The starting design is a 126-residue nanobody (VHH) that sits against the toxin HicA with all three CDR loops. CDR1 lies mainly along the target's N-terminal end, CDR2 rests on its helices, and CDR3 reaches the loop at its C-terminus. Every structure and binding effect described here is a model prediction, not an experimental result.

Target sequence: MTRRQKLIEKAMNNPAGIRFKELCLLAEHMGFQKRGGKGSHVVYERDGVEEILTFQDHKGMAKPYQVKQMLAVIEKYRLGERE

Starting nanobody: QVQLVETGGGLVQPGGSLRLSCTASGFRLFLRAMRWVRQAPGKGLEWLSGISSILATTTYADSVKGRFTISRDNAKNTLYLQMNSLQPDDTAVYFCAAERLSDRIIPNAPPEYGYWGQGTQVTVSS

Here is the predicted structure of the unmutated complex.
Amino acid sequence: MTRRQKLIEKAMNNPAGIRFKELCLLAEHMGFQKRGGKGSHVVYERDGVEEILTFQDHKGMAKPYQVKQMLAVIEKYRLGERE
Amino acid sequence: QVQLVETGGGLVQPGGSLRLSCTASGFRLFLRAMRWVRQAPGKGLEWLSGISSILATTTYADSVKGRFTISRDNAKNTLYLQMNSLQPDDTAVYFCAAERLSDRIIPNAPPEYGYWGQGTQVTVSS
Repeated sequence: MTRRQKLIEKAMNNPAGIRFKELCLLAEHMGFQKRGGKGSHVVYERDGVEEILTFQDHKGMAKPYQVKQMLAVIEKYRLGERE
Repeated sequence: QVQLVETGGGLVQPGGSLRLSCTASGFRLFLRAMRWVRQAPGKGLEWLSGISSILATTTYADSVKGRFTISRDNAKNTLYLQMNSLQPDDTAVYFCAAERLSDRIIPNAPPEYGYWGQGTQVTVSS
């Protein structure tokens, strides 16, 4: 199982246990690019994906709902199947 | 290489239960939408149930809703179909299928079946 597949599985199993930097890395693995950010917030976009994703650094952890948003986008656009 | 292997078929009496298994190799099940499909003697393919990749959202054909349950075990890379209240009309070869990987990103695209198992026979008879 690849590093990106392991991270998807980790996020699926425990959204609350995902670090902020891990969520950012997951988005980058899915082909998202960092668009900008301010303070504890970062914004990610990708060509071919309508959603713009905003992630917040909450004491080094990702917010679980933002992890779930990333996962829903991965499924909607079949981003995890691109191996 | 990708492979799907169905097991758990057999002969069962009307009203009985069976659990089918579909073990995947060469890919992770949670990365693809999966389906159960059957083919009764002399008939075409009938879609029964599906489970989405990441969110594991389940869907069922009306003919099996309430009787069949699709599930998966990601640790075992195995898809299941629990079949209850089986009747003779459920006699068929049962297949699991994985949706084909698409080169294009198309949200909510219709499923394309890219990988199939060889099937397992289920026979419901007295």

I label HicA residues as the target's throughout, and all others belong to the nanobody. In CDR1, Arg28 forms a salt bridge with target Glu9, Phe30 lies against target Met1, Ile8, Glu9 and Met12, and Leu31 meets target Gln5 and Gly80. In CDR2, Ser52, Ile54 and Leu55 gather around target Glu75. In CDR3, Glu99 pairs with target Arg78, Leu101 touches target Glu81, and Ile105 and Pro107 rest on target Tyr77. Each mutant is compared with the parent sequence, meaning the best design so far.

With R32M in CDR1, predicted binding is weaker. Arginine and methionine both only graze target Glu81, but the change removes a positive charge near that acid. Pro107 also loses target Lys76 and Tyr77, which new contacts from Ile54 and Leu101 apparently do not offset.

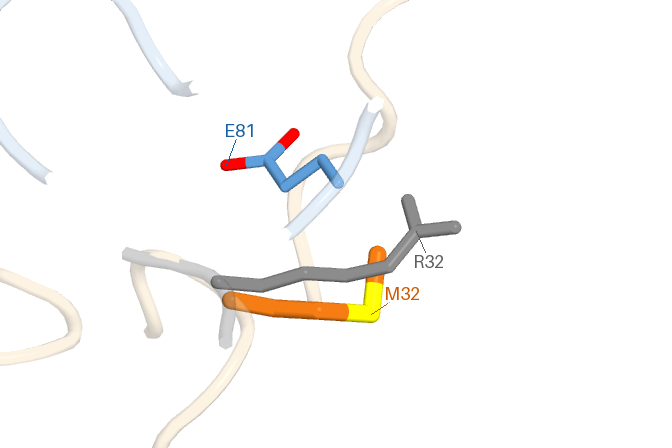
R32M beside target Glu81, with the old side chain in gray, the new one in orange and the target's residues in blue. Here and below, any dashes link polar atoms that lie close in one sampled model; the text follows the consensus of the predictions, so the two can differ.

A109P in CDR3 is predicted to boost binding. Alanine has no steady contact, whereas proline rests against target Arg78, and Ile105 picks up target Arg82. Proline restricts the backbone, so it may steady the loop as well as add contact surface. The change joins the parent sequence.

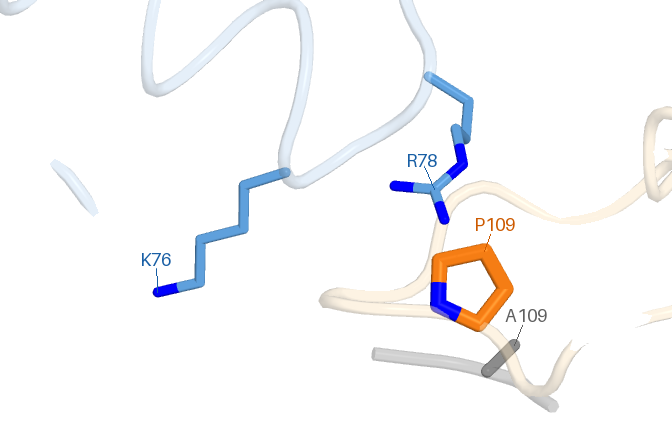
A109P with target Lys76 and Arg78.

Making I106P and P107K together leaves predicted binding much weaker. Pro107 sits against target Lys76 and Tyr77, with Ile106 brushing both, and neither replacement keeps a steady contact. Asn108 also loses a backbone-to-backbone hydrogen bond with target Lys76. This mutant alone cannot separate the two changes.

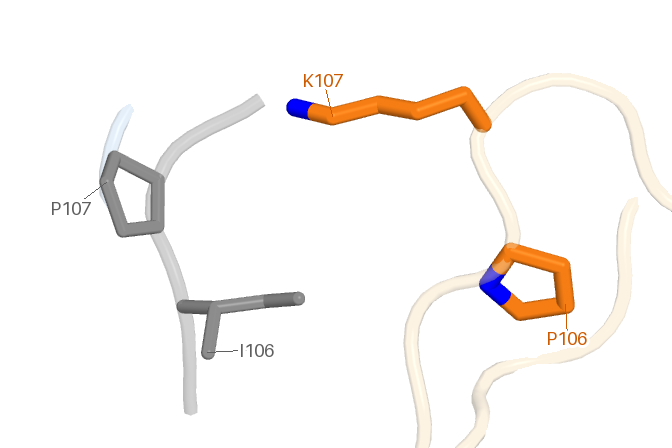
I106P and P107K, with the old binder laid onto the new pose.

I106P by itself is predicted to diminish binding. Its light contact with the target disappears, Ile105 leaves target Tyr77 and Leu79, and Ser102 loses a backbone hydrogen bond to target Arg82. Proline here probably reshapes the loop. The drop is smaller than for the pair, suggesting that P107K adds harm of its own.

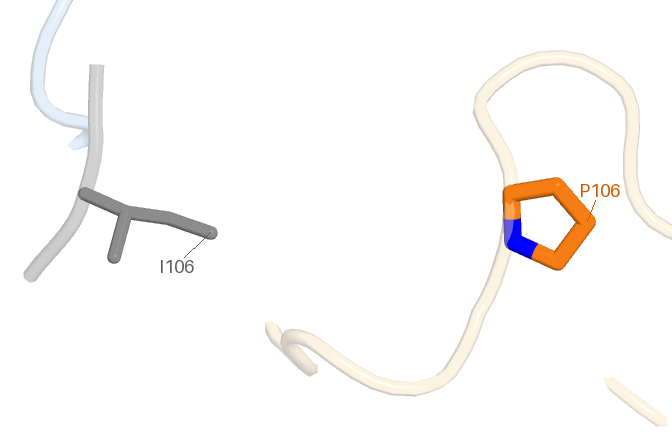
I106P, with the old binder superimposed on the new pose.

For I105K, predicted binding is weaker. Isoleucine nestles against target Tyr77, Leu79 and Arg82, while lysine finds no steady partner. The Ser102 hydrogen bond and Pro107 contacts go too, and Arg104 ends up near the like charge of target Arg78. A flexible, charged side chain seems a poor substitute for this hydrophobic anchor.

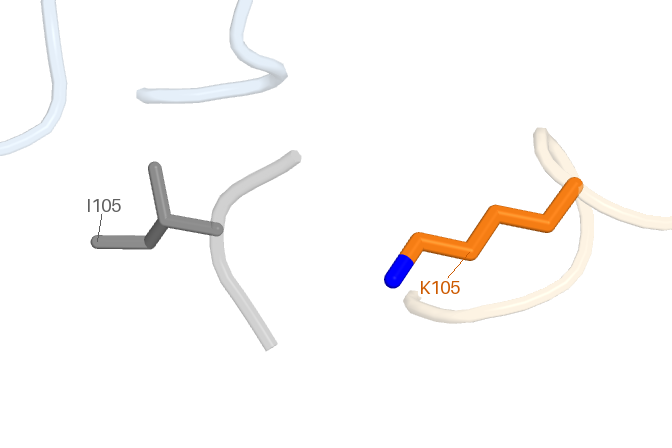
I105K, with the old binder overlaid on the new pose.

The CDR2 change I54M leaves predicted binding about the same. Methionine keeps isoleucine's contacts with target Met12, Leu71, Ile74 and Glu75, including the backbone hydrogen bond to that glutamate, and also reaches target Ile8. This largely hydrophobic patch seems to accept either side chain. The parent sequence keeps isoleucine.

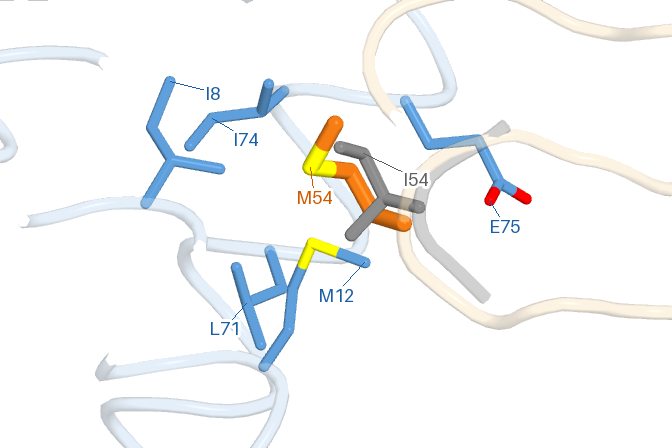
I54M among target Ile8, Met12, Leu71, Ile74 and Glu75.

At the same position, I54T is predicted to diminish binding sharply. The mutant cannot be placed reliably on the target, so its contacts cannot be read. Threonine is branched like isoleucine but smaller and polar. Since methionine is tolerated, the likely requirement is enough nonpolar bulk to cover the patch.

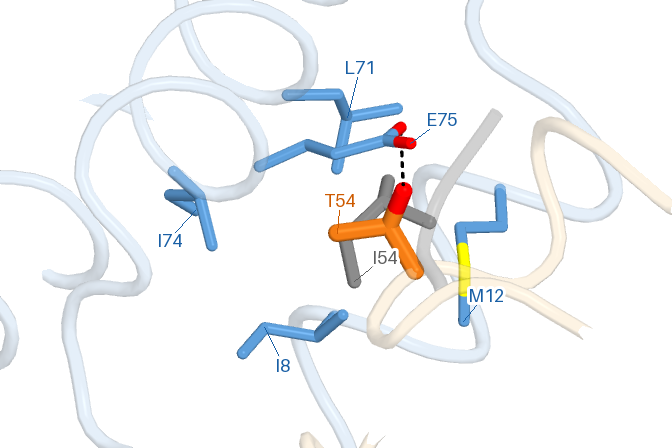
I54T with target Ile8, Met12, Leu71, Ile74 and Glu75.

Predicted binding is far weaker with S52R. Serine's hydrogen bond to target Glu75 gives way to packing and a salt bridge with the same residue. That looks attractive on paper, so the contacts do not explain the drop. One possibility is that arginine is too large to sit comfortably here.

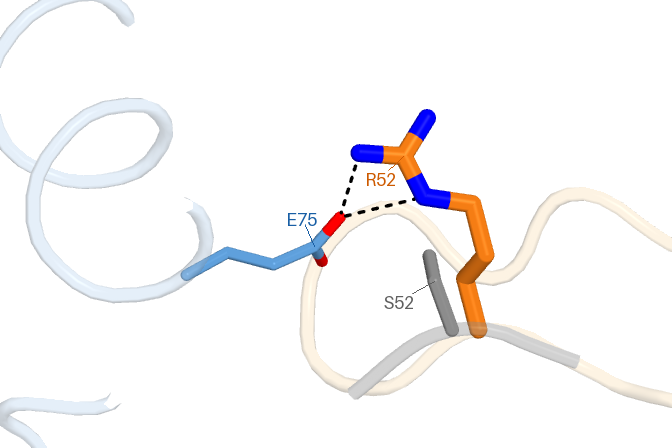
S52R next to target Glu75.

I105Y gives weaker predicted binding. Tyrosine holds none of isoleucine's contacts with target Tyr77, Leu79 and Arg82, and Arg32, Ser102 and Pro107 lose interactions as well. With both lysine and tyrosine failing to settle, the site appears to prefer a compact aliphatic side chain.

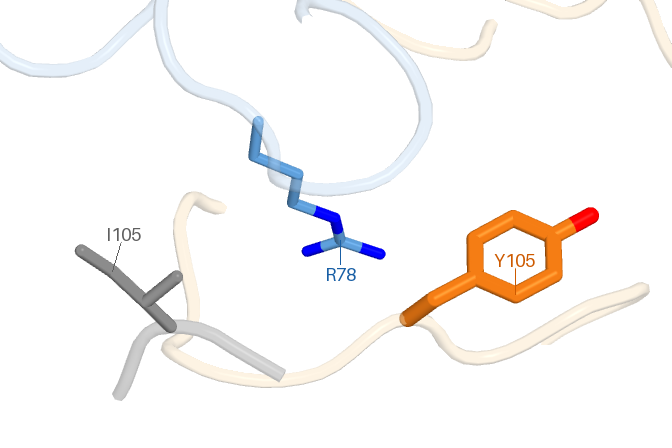
I105Y and target Arg78, with the old binder laid onto the new pose.

The charge reversal E99R is predicted to diminish binding greatly. Glutamate forms a salt bridge with target Arg78 while lying near the like charge of target Glu81. Arginine inverts this, pairing with the acid and putting its positive charge beside target Arg78, and Arg32 loses its contact with target Glu81. The original pairing seems much the more valuable.

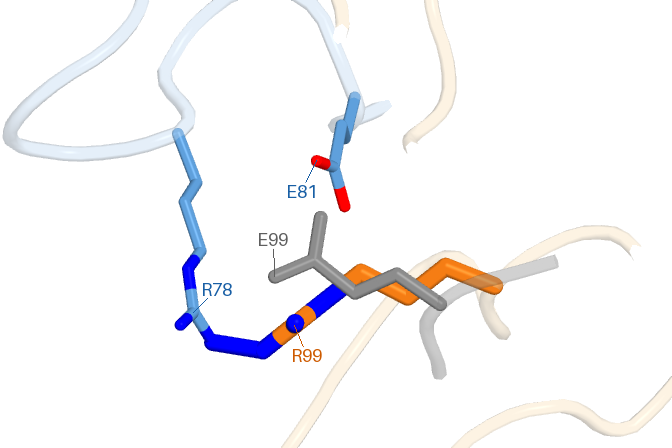
E99R with target Arg78 and Glu81.

When R28Y is combined with P107Y, predicted binding is much weaker. In the parent sequence, Arg28 touches target Met1 and pairs with target Glu9, while Pro107 lies on target Lys76 and Tyr77. No dependable arrangement emerges for the mutant, and with two loops altered at once, neither change can be singled out.

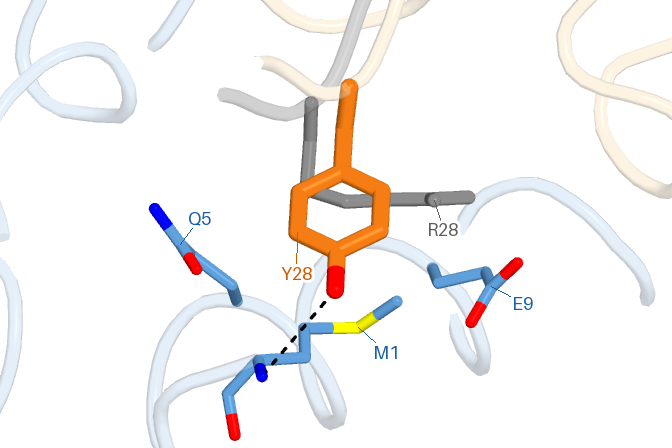
R28Y near target Met1, Gln5 and Glu9.

L101I with P109E is predicted to diminish binding. Ile101 keeps leucine's contact with target Glu81 and adds target Arg78, while Glu109 trades proline's packing on that arginine for a backbone hydrogen bond. Elsewhere, Ile105 leaves target Leu79 and Asn108 loses its bond to target Lys76. The loop may be less well seated, though either change could be responsible.

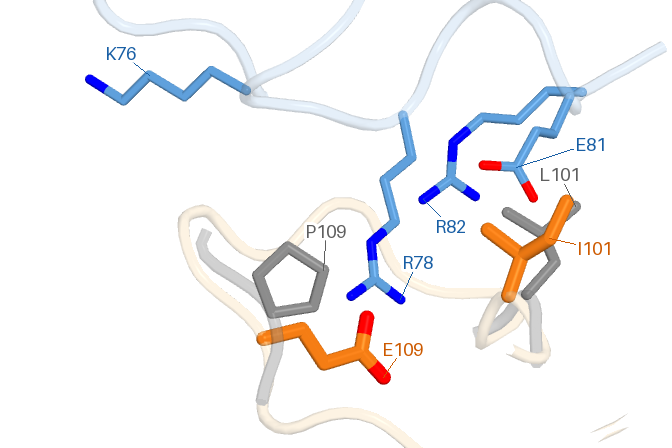
L101I and P109E with target Lys76, Arg78, Glu81 and Arg82.

S52Y makes predicted binding far weaker. Tyrosine leans on target Glu75 but does not reproduce serine's hydrogen bond. Two large side chains of very different chemistry have now fared badly here, which points to a need for a small hydrogen-bonding residue.

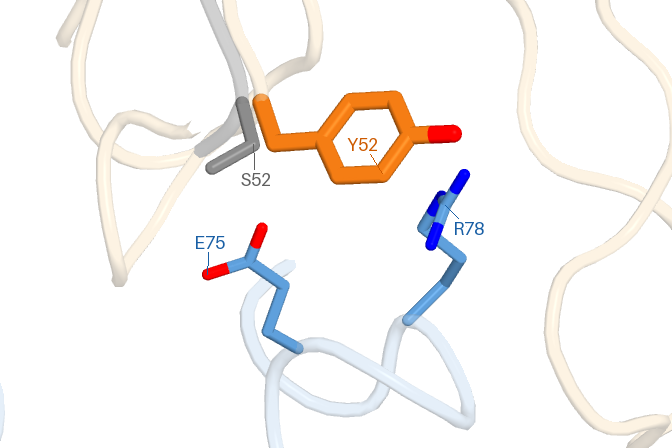
S52Y beside target Glu75 and Arg78.

With P109G, predicted binding is weaker. Glycine has no side chain to lay against target Arg78, and Ile105 also slips off target Leu79. This fits the idea that proline supplies both contact surface and stiffness, since glycine offers neither.

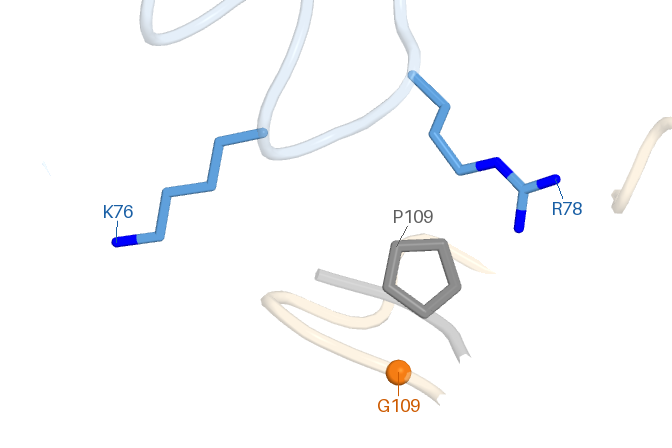
P109G with target Lys76 and Arg78.

D103R in CDR3 is predicted to boost binding. Aspartate only brushes target Arg82, and arginine only brushes target Arg82 and Glu83, so direct contacts explain little. A positive charge may better suit the nearby acids, target Glu81 and Glu83. The parent sequence now carries D103R and A109P.

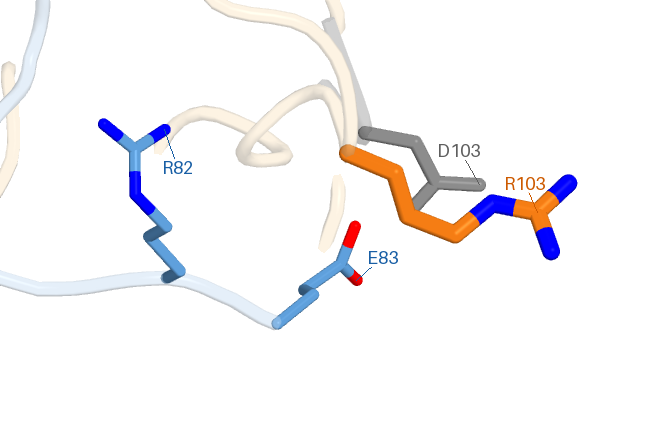
D103R near target Arg82 and Glu83.

Pairing S102E with P109I leaves predicted binding much weaker. Position 102 swaps a glancing contact with target Arg82 for one with target Arg78, and Ile109 fails to keep proline's hold on the latter. Leu101 gains a backbone hydrogen bond to target Arg78, but Leu31, Glu99 and Ile105 all lose packing. The missing proline, the added negative charge or both could be the cause.

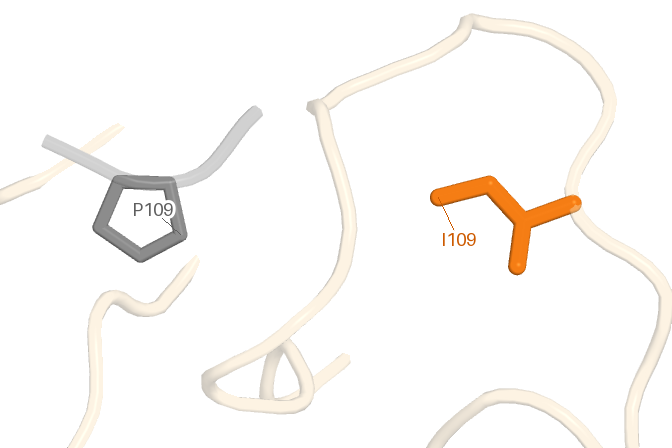
P109I, with the old binder superimposed on the new pose.

For R32K together with S102R, predicted binding is stronger. In the current parent sequence, Arg32 forms a salt bridge with target Glu81, and lysine keeps it while adding packing on that residue. Arg102 makes a backbone hydrogen bond to target Arg82, which serine by now only skims. Either change could supply the gain, and both are carried forward.

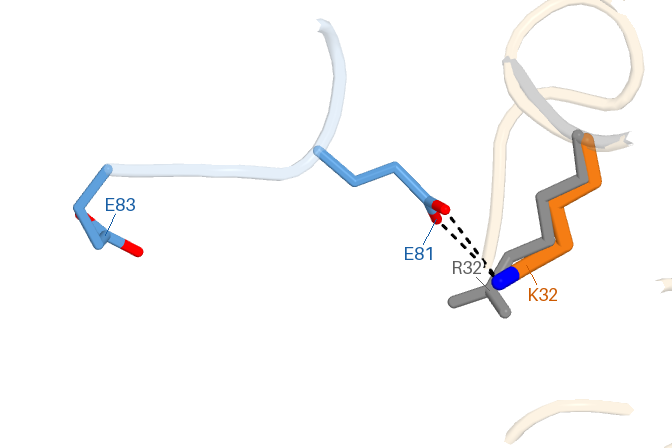
R32K with target Glu81 and Glu83.

F30W plus K32N is predicted to diminish binding substantially. Tryptophan keeps phenylalanine's contacts, adds target Gln5 and hydrogen-bonds to target Glu9, and Ser53 and Ile54 gain contacts too. Asparagine, however, gives up the salt bridge with target Glu81, while Leu31 leaves target Gly80 and Glu81, and Arg102 loses its bond to target Arg82. Losses along the target's C-terminal loop seem to outweigh the gains, although neither change is tested alone.

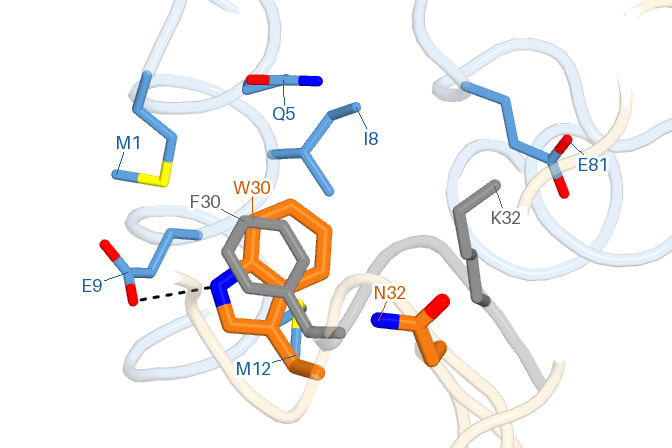
F30W and K32N with target Met1, Gln5, Ile8, Glu9, Met12 and Glu81.

The best design overall carries R32K, S102R, D103R and A109P. Its predicted binding is far stronger than that of the starting design, and its interface is modelled with confidence.

Final nanobody: QVQLVETGGGLVQPGGSLRLSCTASGFRLFLKAMRWVRQAPGKGLEWLSGISSILATTTYADSVKGRFTISRDNAKNTLYLQMNSLQPDDTAVYFCAAERLRRRIIPNPPPEYGYWGQGTQVTVSS

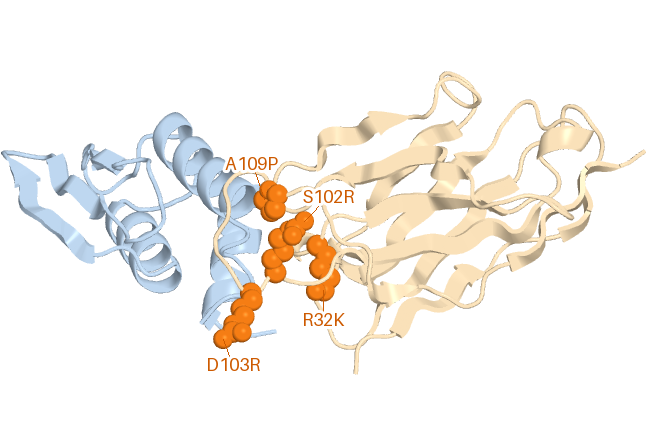
The whole final complex, with the target in pale blue, the binder in pale orange and the side chains that differ from the start as orange spheres.

Against HicA's helices, the predictions favor hydrophobic cover with closely fitted hydrogen bonds. Phe30 lies over target Met1, Ile8 and Met12, and position 54 wants isoleucine or methionine against target Met12, Leu71 and Ile74. Target Glu75 is held by the small Ser52 and by backbone hydrogen bonds with Ile54 and Leu55.

Toward the target's C-terminus, they favor matched charges and a well-seated CDR3. That means an acid at 99 for target Arg78, a base at 32 for target Glu81, isoleucine at 105 and proline at 107 against target Tyr77, and proline at 109 against target Arg78. The best design also has arginines at 102 to 104, which make backbone hydrogen bonds to target Arg82.

The predictions argue against bulk at 52, a small polar residue at 54, a positive charge at 99, lysine or tyrosine at 105, proline at 106, and giving up the charge at 32 or the proline at 109. An added contact is not enough on its own here, particularly when it comes with a looser hold on the target's C-terminal loop.